Target, a DUF3791 domain-containing protein from an unclassified Fibrobacter: MDRKDEIILIQVRLLRLAAKTWHKDMSEVAKLFRQYKVYDFMQDMYEEFHVQGDLASLNEVEAYLVVP

Starting design, a minibinder of 85 residues: MTLEEAKREAERIQARYVKTLSNSEDGLEESFDIATKRFREEAEKYFPELSEEDAEDLSEFILILLALLDAVMQNRLAELRRAAQ

Co-folded model of the target and the binder:
Amino acid sequence: MDRKDEIILIQVRLLRLAAKTWHKDMSEVAKLFRQYKVYDFMQDMYEEFHVQGDLASLNEVEAYLVVP
Amino acid sequence: MTLEEAKREAERIQARYVKTLSNSEDGLEESFDIATKRFREEAEKYFPELSEEDAEDLSEFILILLALLDAVMQNRLAELRRAAQ
């Protein structure tokens, strides 16, 4: 699986996990992620996100959203 | 092709993979990885026909559909674990 595919899977998993963790609809979370360029952040964080647990990665997304 | 037509086609493709994953018995995680890749490849065929703005909207919609597909995979894993107990 190449890096482009791995980044997409990270984005998919974190979108689902965020919706579950925050008790929000996935459409609502996807809108937020697009608005604040979270998908680009996930791509930039590939070296960390592809080797750590998804909850740890979500914590970093949360920190990103608090301190843009 | 319009953005709405592309979204409906993406939903039709996603429904096919929902059936595949819901009926899977072995190698579910591998099947999900393959389905995710093939779903993206099929859905991305519509991007050249769309404006840049519409392609961004479709990309977001595809990610939502893939996240829903991941939820289907997780539910199927739970079903298989219960059946093994």

The site is mostly helical. It has a hydrophobic middle, including the target's Ile8, Leu9, Val12, Met26 and Ala30, along with charged groups at Asp5, Arg16 and Arg34. The binder's second helix meets the target's N-terminal stretch, while its third runs across the site from Arg34 to Arg16.

All structures and outcomes here are computed, not measured. Each step mutates the best design so far, called the baseline, and is compared with it.

## Step 1: K37H/L66F

Does K37H/L66F send predicted binding up, send it down, or leave it flat?

Down, by a lot. In the baseline, binder Lys37 forms a salt bridge with target Asp5, and binder Leu66 rests against target Val12. Histidine is mostly neutral and phenylalanine is bulkier than leucine, so lost charge or crowding could be responsible. The variant has no reliable modelled pose, and neither mutation is kept.

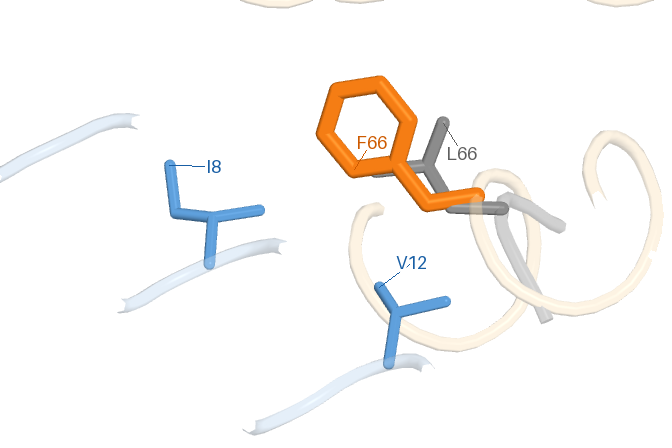
L66F is shown by target Ile8 and Val12, with the old side chain in gray, the new one in orange and target residues in blue. In every panel, a dashed line is a polar contact in that particular model; the description keeps to bonds found in a majority of the models.

## Step 2: E60F

Suppose someone swaps in E60F. Is that an upgrade for binding?

No, a predicted downgrade. Binder Glu60 touches the target's Ala30, hydrogen-bonds to the backbone of Lys31 and forms a salt bridge with Arg34. Phenylalanine can make neither polar contact, which may be the cost in this baseline, though the variant's placement is too uncertain to tell.

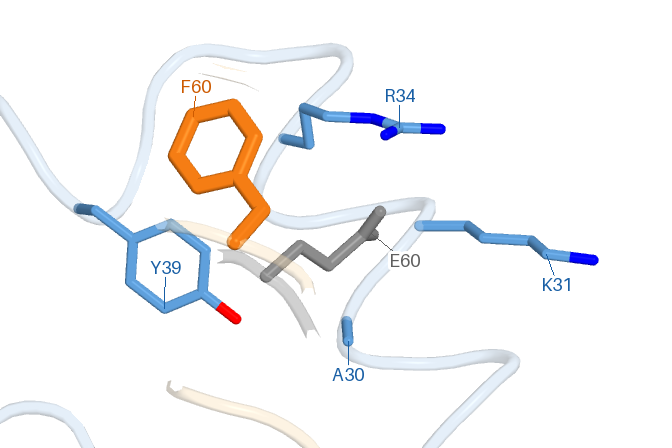
E60F is shown with target Ala30, Lys31, Arg34 and Tyr39.

## Step 3: E56V/A67G

Is there any binding benefit from E56V/A67G?

None. The pair is predicted to be a serious liability. Binder Glu56 pairs with target Arg34, and binder Ala67 lies against target Met26. Valine removes the charge, while glycine removes a methyl group and tends to loosen a helix. Either could hurt, and there is no dependable model of the complex to consult.

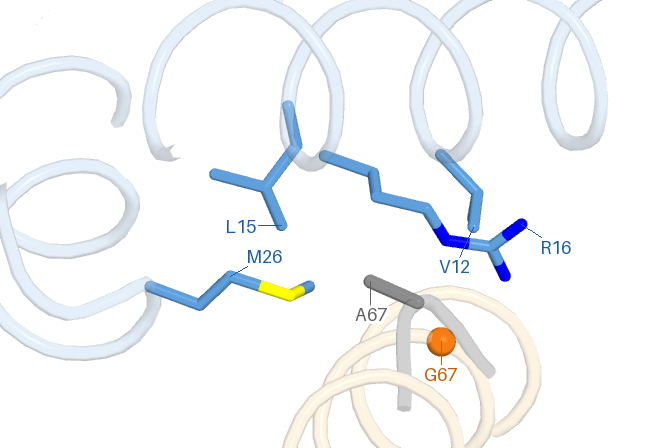
A67G appears among target Val12, Leu15, Arg16 and Met26.

## Step 4: E60K

What is the expected binding outcome of E60K relative to the baseline?

Likely much impaired. The variant finds no convincing position on the target. Lysine puts a positive charge where binder Glu60 pairs with target Arg34, and turning attraction into repulsion could explain why it fares worse than phenylalanine.

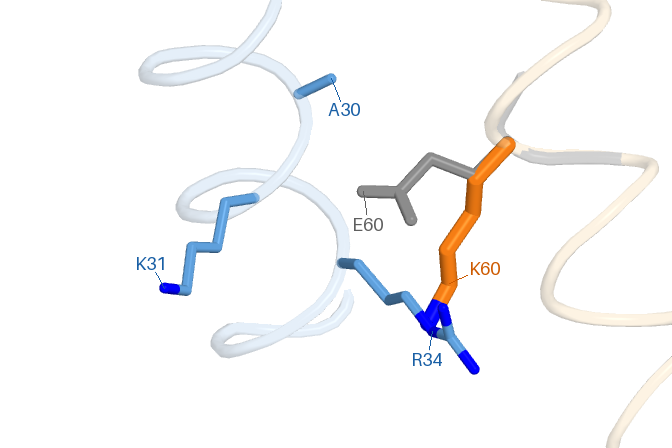
E60K is laid onto the baseline pose beside target Ala30, Lys31 and Arg34.

## Step 5: R40Q/E60Y

Does R40Q/E60Y give the target a stronger partner than the baseline?

No, a far weaker one in the prediction, with no settled pose. Binder Arg40 forms a salt bridge with target Asp5 and leans on target Ile8. Making both it and binder Glu60 neutral gives up charge pairs on two helices at once, so the loss cannot be assigned to either alone.

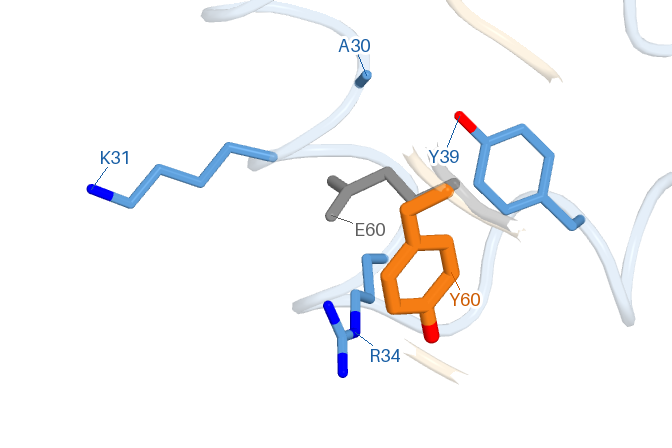
E60Y is overlaid on the baseline pose near target Ala30, Lys31, Arg34 and Tyr39.

## Step 6: E60L/A67W

Is E60L/A67W likely to make the binder stickier toward the target?

No, it is predicted to be far less sticky. Leucine cannot make the polar contacts of binder Glu60, and tryptophan puts a large double ring where binder Ala67 meets target Met26. Both are plausible causes, but how this variant would sit is unresolved.

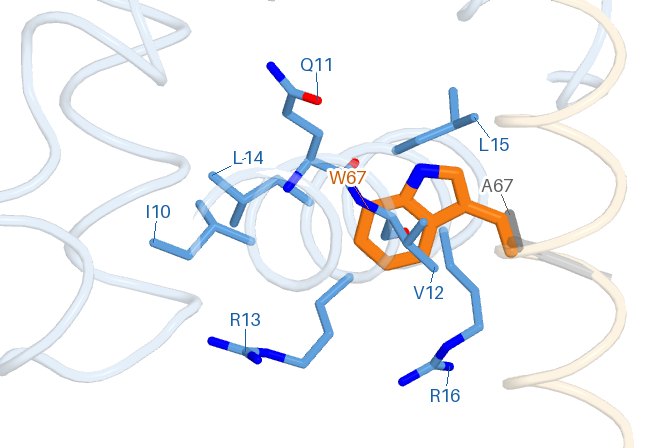
A67W is laid onto the baseline pose against target residues Ile10 through Arg16.

## Step 7: A67M

Up, down or flat: where does A67M take predicted binding?

Sharply down, and here the change at binder position 67 stands alone. Methionine is flexible and hydrophobic, a chemical match for target Met26, but it is much longer than alanine. Lack of room is a reasonable inference, although no trustworthy pose confirms it.

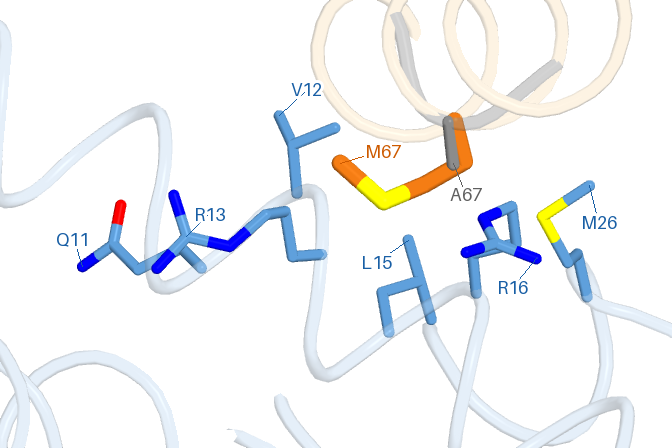
A67M is superimposed on the baseline pose near target Val12, Leu15, Arg16 and Met26.

## Step 8: A67V

Would swapping in A67V be an upgrade for binding?

No, a large computed downgrade that leaves the binder's placement unclear. Valine adds only two carbons to binder Ala67, but it branches right beside the backbone and suits a helix less well. Even this much bulk may keep the third helix from lying close to the target.

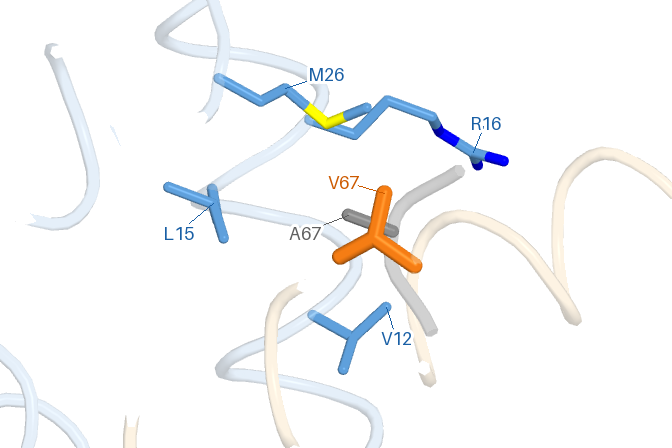
A67V is shown with target Val12, Leu15, Arg16 and Met26.

## Step 9: R40L

Does R40L bring any binding benefit?

None. It is a major predicted liability. Leucine could in principle keep the contact between binder Arg40 and target Ile8, but it offers target Asp5 no charge. This suggests that a hydrophobic side chain is not enough here, though the new contacts cannot be modelled reliably.

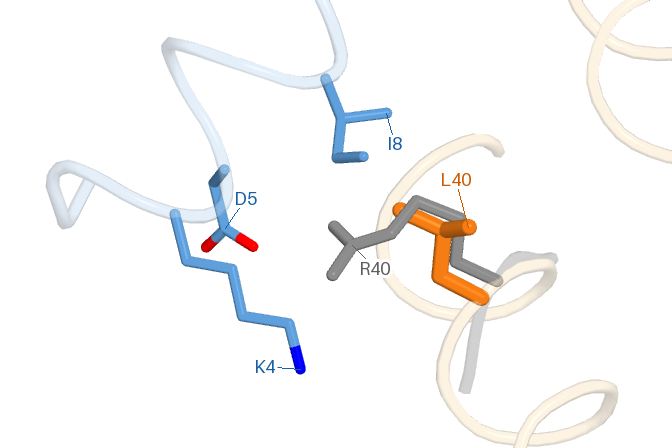
R40L is laid onto the baseline pose by target Lys4, Asp5 and Ile8.

## Step 10: K37E

How is K37E expected to bind relative to the baseline?

Likely far worse, and no clear binding arrangement emerges. The mutation replaces binder Lys37, a partner of target Asp5, with another acid. It probably both breaks the salt bridge and sets two negative charges against each other.

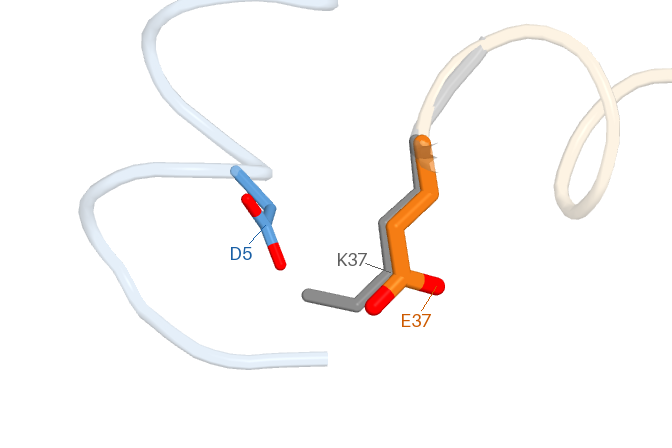
K37E is overlaid on the baseline pose next to target Asp5.

## Step 11: L63I

Does the target get a stronger partner with L63I?

No, a weaker one by prediction. Binder Leu63 sits against target Tyr39. Isoleucine is the same size and similarly hydrophobic but branches closer to the backbone, so side-chain shape may matter here. The variant's pose is too doubtful to show how.

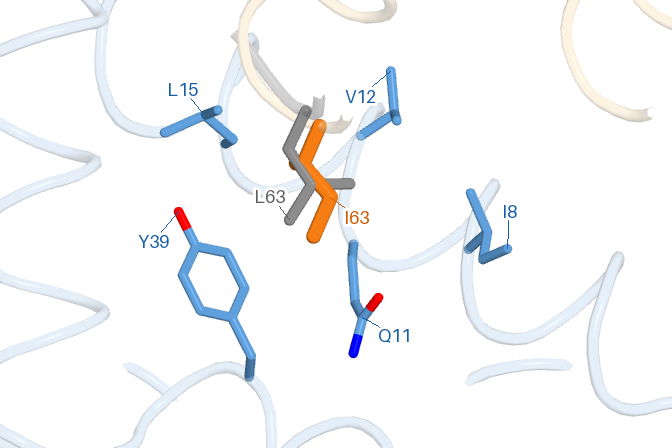
L63I appears with target Ile8, Gln11, Val12, Leu15 and Tyr39.

## Step 12: R40K

Is the binder likely to be stickier with R40K?

No, it is computed to be much less sticky, with no well-defined pose. Lysine keeps the positive charge that binder Arg40 presents to target Asp5. It is shorter, however, and lacks the flat guanidinium group, so reach or hydrogen-bond geometry seems to count as well as charge.

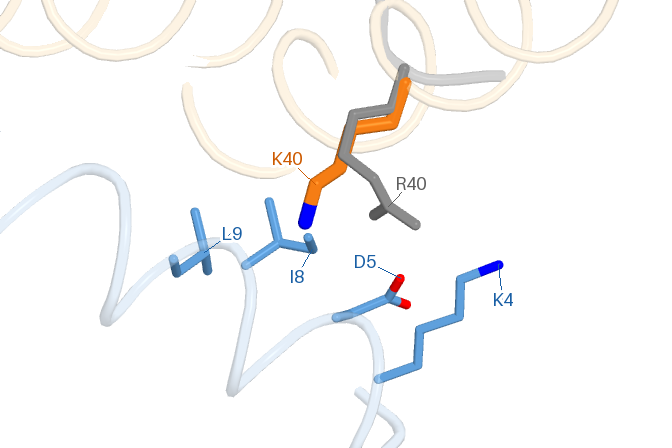
R40K is superimposed on the baseline pose near target Lys4, Asp5, Ile8 and Leu9.

## Step 13: A67L

With A67L, is predicted binding up, down or flat?

Far down. Leucine is comfortable in helices, so poor helix formation is an unlikely explanation. The complex cannot be modelled with confidence, but the result fits the idea that binder position 67 has little space beside target Met26.

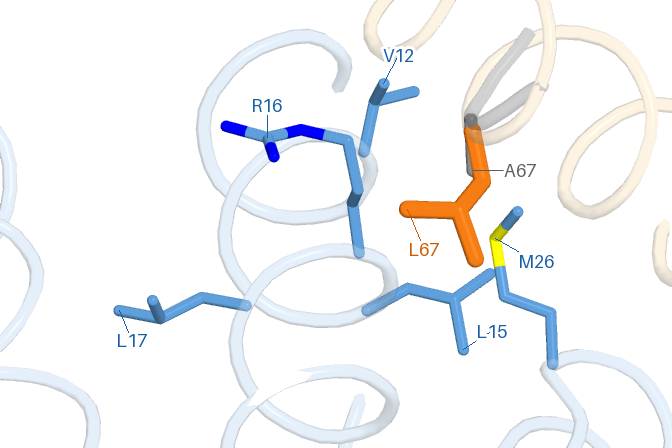
A67L is laid onto the baseline pose among target Val12, Leu15, Arg16 and Met26.

## Step 14: A67F

Suppose A67F goes in. Does that upgrade binding?

No, it is a steep predicted downgrade. A rigid ring replaces the methyl group that meets target Met26, and the binder has no reliable placement. As with methionine, valine and leucine, crowding is the likely cause. The starting design is still the baseline.

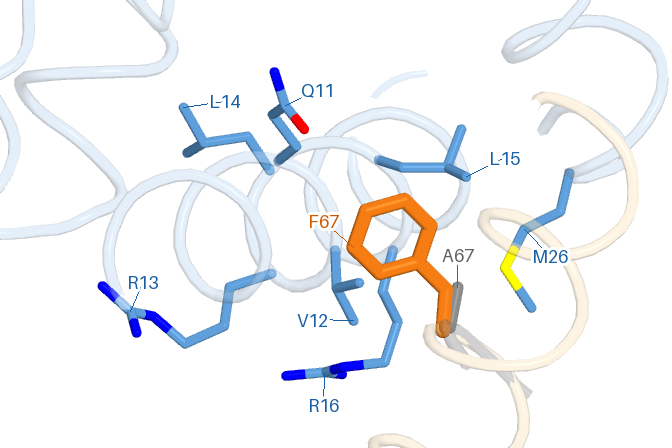
A67F is overlaid on the baseline pose by target Gln11 through Arg16 and Met26.

## Step 15: D33E

Is there any binding benefit from D33E?

Yes, a large predicted benefit. Binder Asp33 touches only target Met1, whereas Glu33, one methylene longer, also reaches target Leu9. The charge is unchanged, so the extra reach toward a hydrophobic surface is the likely advantage.

Elsewhere, binder Phe32 gains contact with target Val12, and binder Ala67 and Ala71 with target Arg16, while binder Glu60 loses its hydrogen bond to the target's Lys31 backbone. Both helices may be settling a little differently. D33E joins the baseline.

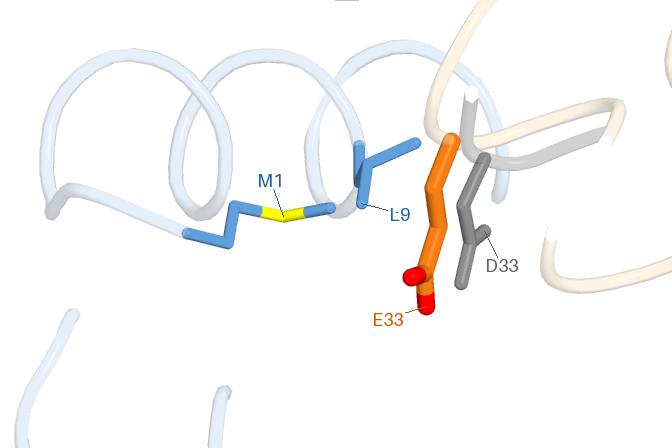
D33E is shown with target Met1 and Leu9.

## Step 16: R40K

What binding outcome is expected from R40K now that the baseline carries Glu33?

Likely much impaired again. In this baseline, binder Arg40 forms salt bridges with both Asp2 and Asp5 of the target and touches Ile8. Lys40 keeps Asp5 and Ile8 but loses Asp2. Contacts from binder Phe32 to target Val12 and from binder Gln74 to target Arg16 also disappear. Arginine's longer, broader head may hold the helix in a better position, and Arg40 stays.

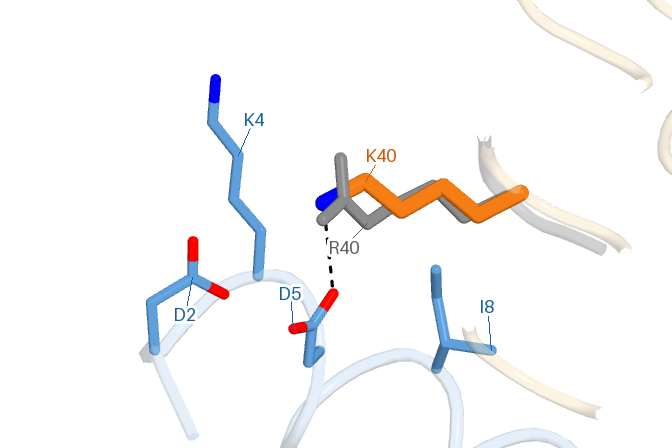
R40K appears beside target Asp2, Lys4, Asp5 and Ile8.

## Step 17: L68Q

Does L68Q give the target a stronger partner than the baseline?

Yes, a stronger one in the prediction. Binder Leu68 lies against target Met26, and so does Gln68, so the contacts do not explain the gain. Glutamine may suit a partly exposed position, touching methionine while offering its amide to water. L68Q is carried forward alongside D33E.

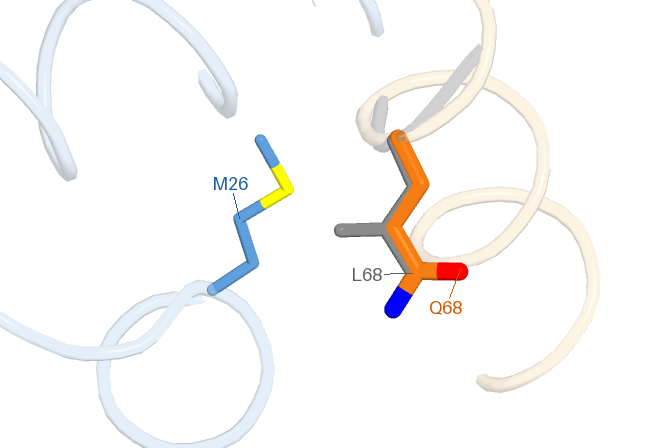
L68Q is shown next to target Met26.

## Step 18: E9K/E60F

Is E9K/E60F likely to make the binder stickier?

Yes, it is predicted to be stickier. Binder position 9, on the first helix, has no consistent target contact before or after. At position 60, glutamate's contact with target Ala30 and salt bridge with Arg34 give way to a phenylalanine ring lying against Arg34 and Tyr39, both of which offer flat surfaces.

Relative to the baseline, the binder's Glu33 regains target Leu9, its Lys37 regains the salt bridge with Asp5, and its Leu63 reaches Ile8. In exchange, its Phe32 loses Val12, its Thr36 loses Ile8 and its Arg40 loses Asp2.

E60F alone ranks worse in step 2. The ring may fit better once D33E and L68Q are present, or E9K may help indirectly, and no variant separates these possibilities. Both mutations enter the baseline.

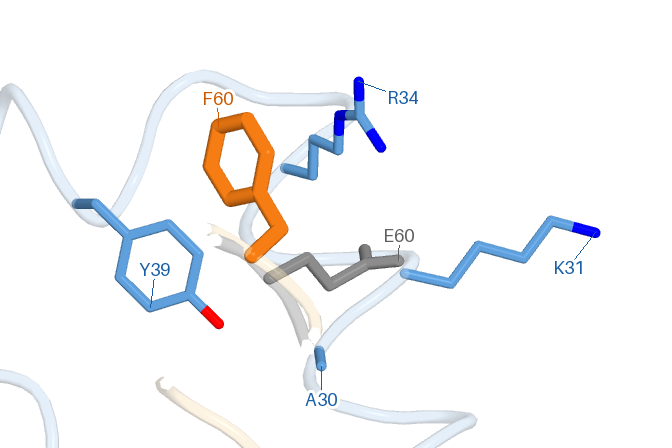
E60F appears among target Ala30, Lys31, Arg34 and Tyr39.

## Step 19: D57N

Up, down or flat: what does D57N do to predicted binding?

It stays about flat. Binder Asp57 forms a salt bridge with target Arg34, and the similarly shaped Asn57 hydrogen-bonds to the same residue. A neutral polar partner appears to serve about as well as a charged one here. The baseline keeps Asp57.

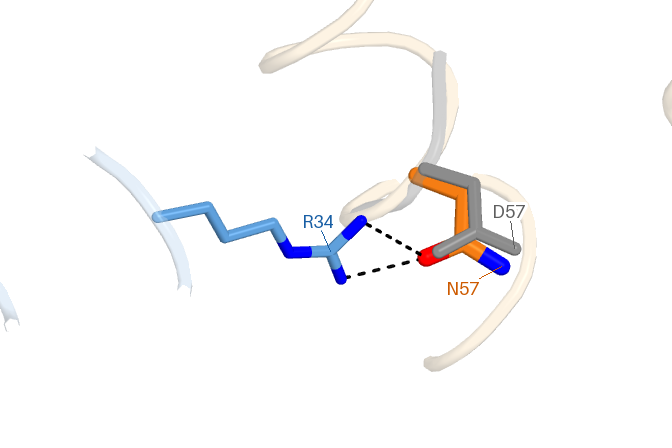
D57N is shown beside target Arg34.

## The resulting design

Which design ranks best overall?

It is the one carrying E9K/D33E/E60F/L68Q, whose predicted binding is far better than the start's and whose interface is modelled with confidence.

Its sequence is: MTLEEAKRKAERIQARYVKTLSNSEDGLEESFEIATKRFREEAEKYFPELSEEDAEDLSFFILILLAQLDAVMQNRLAELRRAAQ

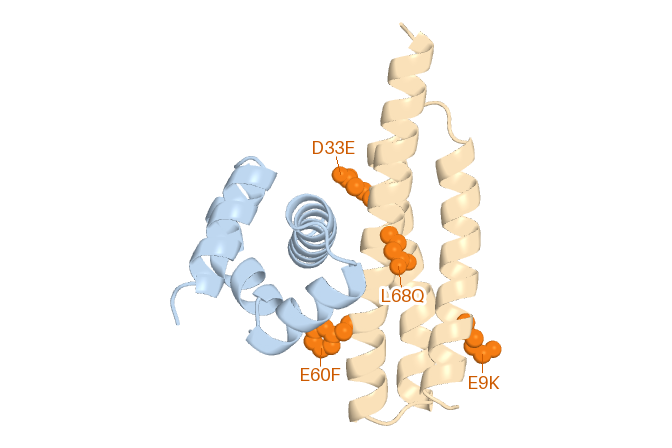
The whole final complex is shown with the target in pale blue, the binder in pale orange and the side chains that differ from the start as orange spheres.

## What does this target want from a binder?

On the binder's second helix, the predictions favor positive charge facing target Asp5, with lysine at 37 and specifically arginine at 40. They prefer glutamate to aspartate at 33, where it reaches target Met1 and joins binder Phe32 and Thr36 around target Leu9.

On the third helix, they favor a small alanine at 67, close against target Leu15, Arg16 and Met26, and leucine at 63, against target Ile8 and Tyr39. Glutamine is preferred to leucine at 68. Binder Ile64 and Leu66 add hydrophobic contact, and Asp70, Ala71 and Gln74 gather around target Arg16, though none of these is varied alone. Facing target Arg34, position 57 accepts aspartate or asparagine. Position 60 depends on context: glutamate beats phenylalanine in the starting design, while the best design has phenylalanine together with its other mutations.

The predictions argue against reversing the charge at 37 or 60, replacing Arg40 even with lysine, putting isoleucine at 63, or placing anything larger than alanine at 67.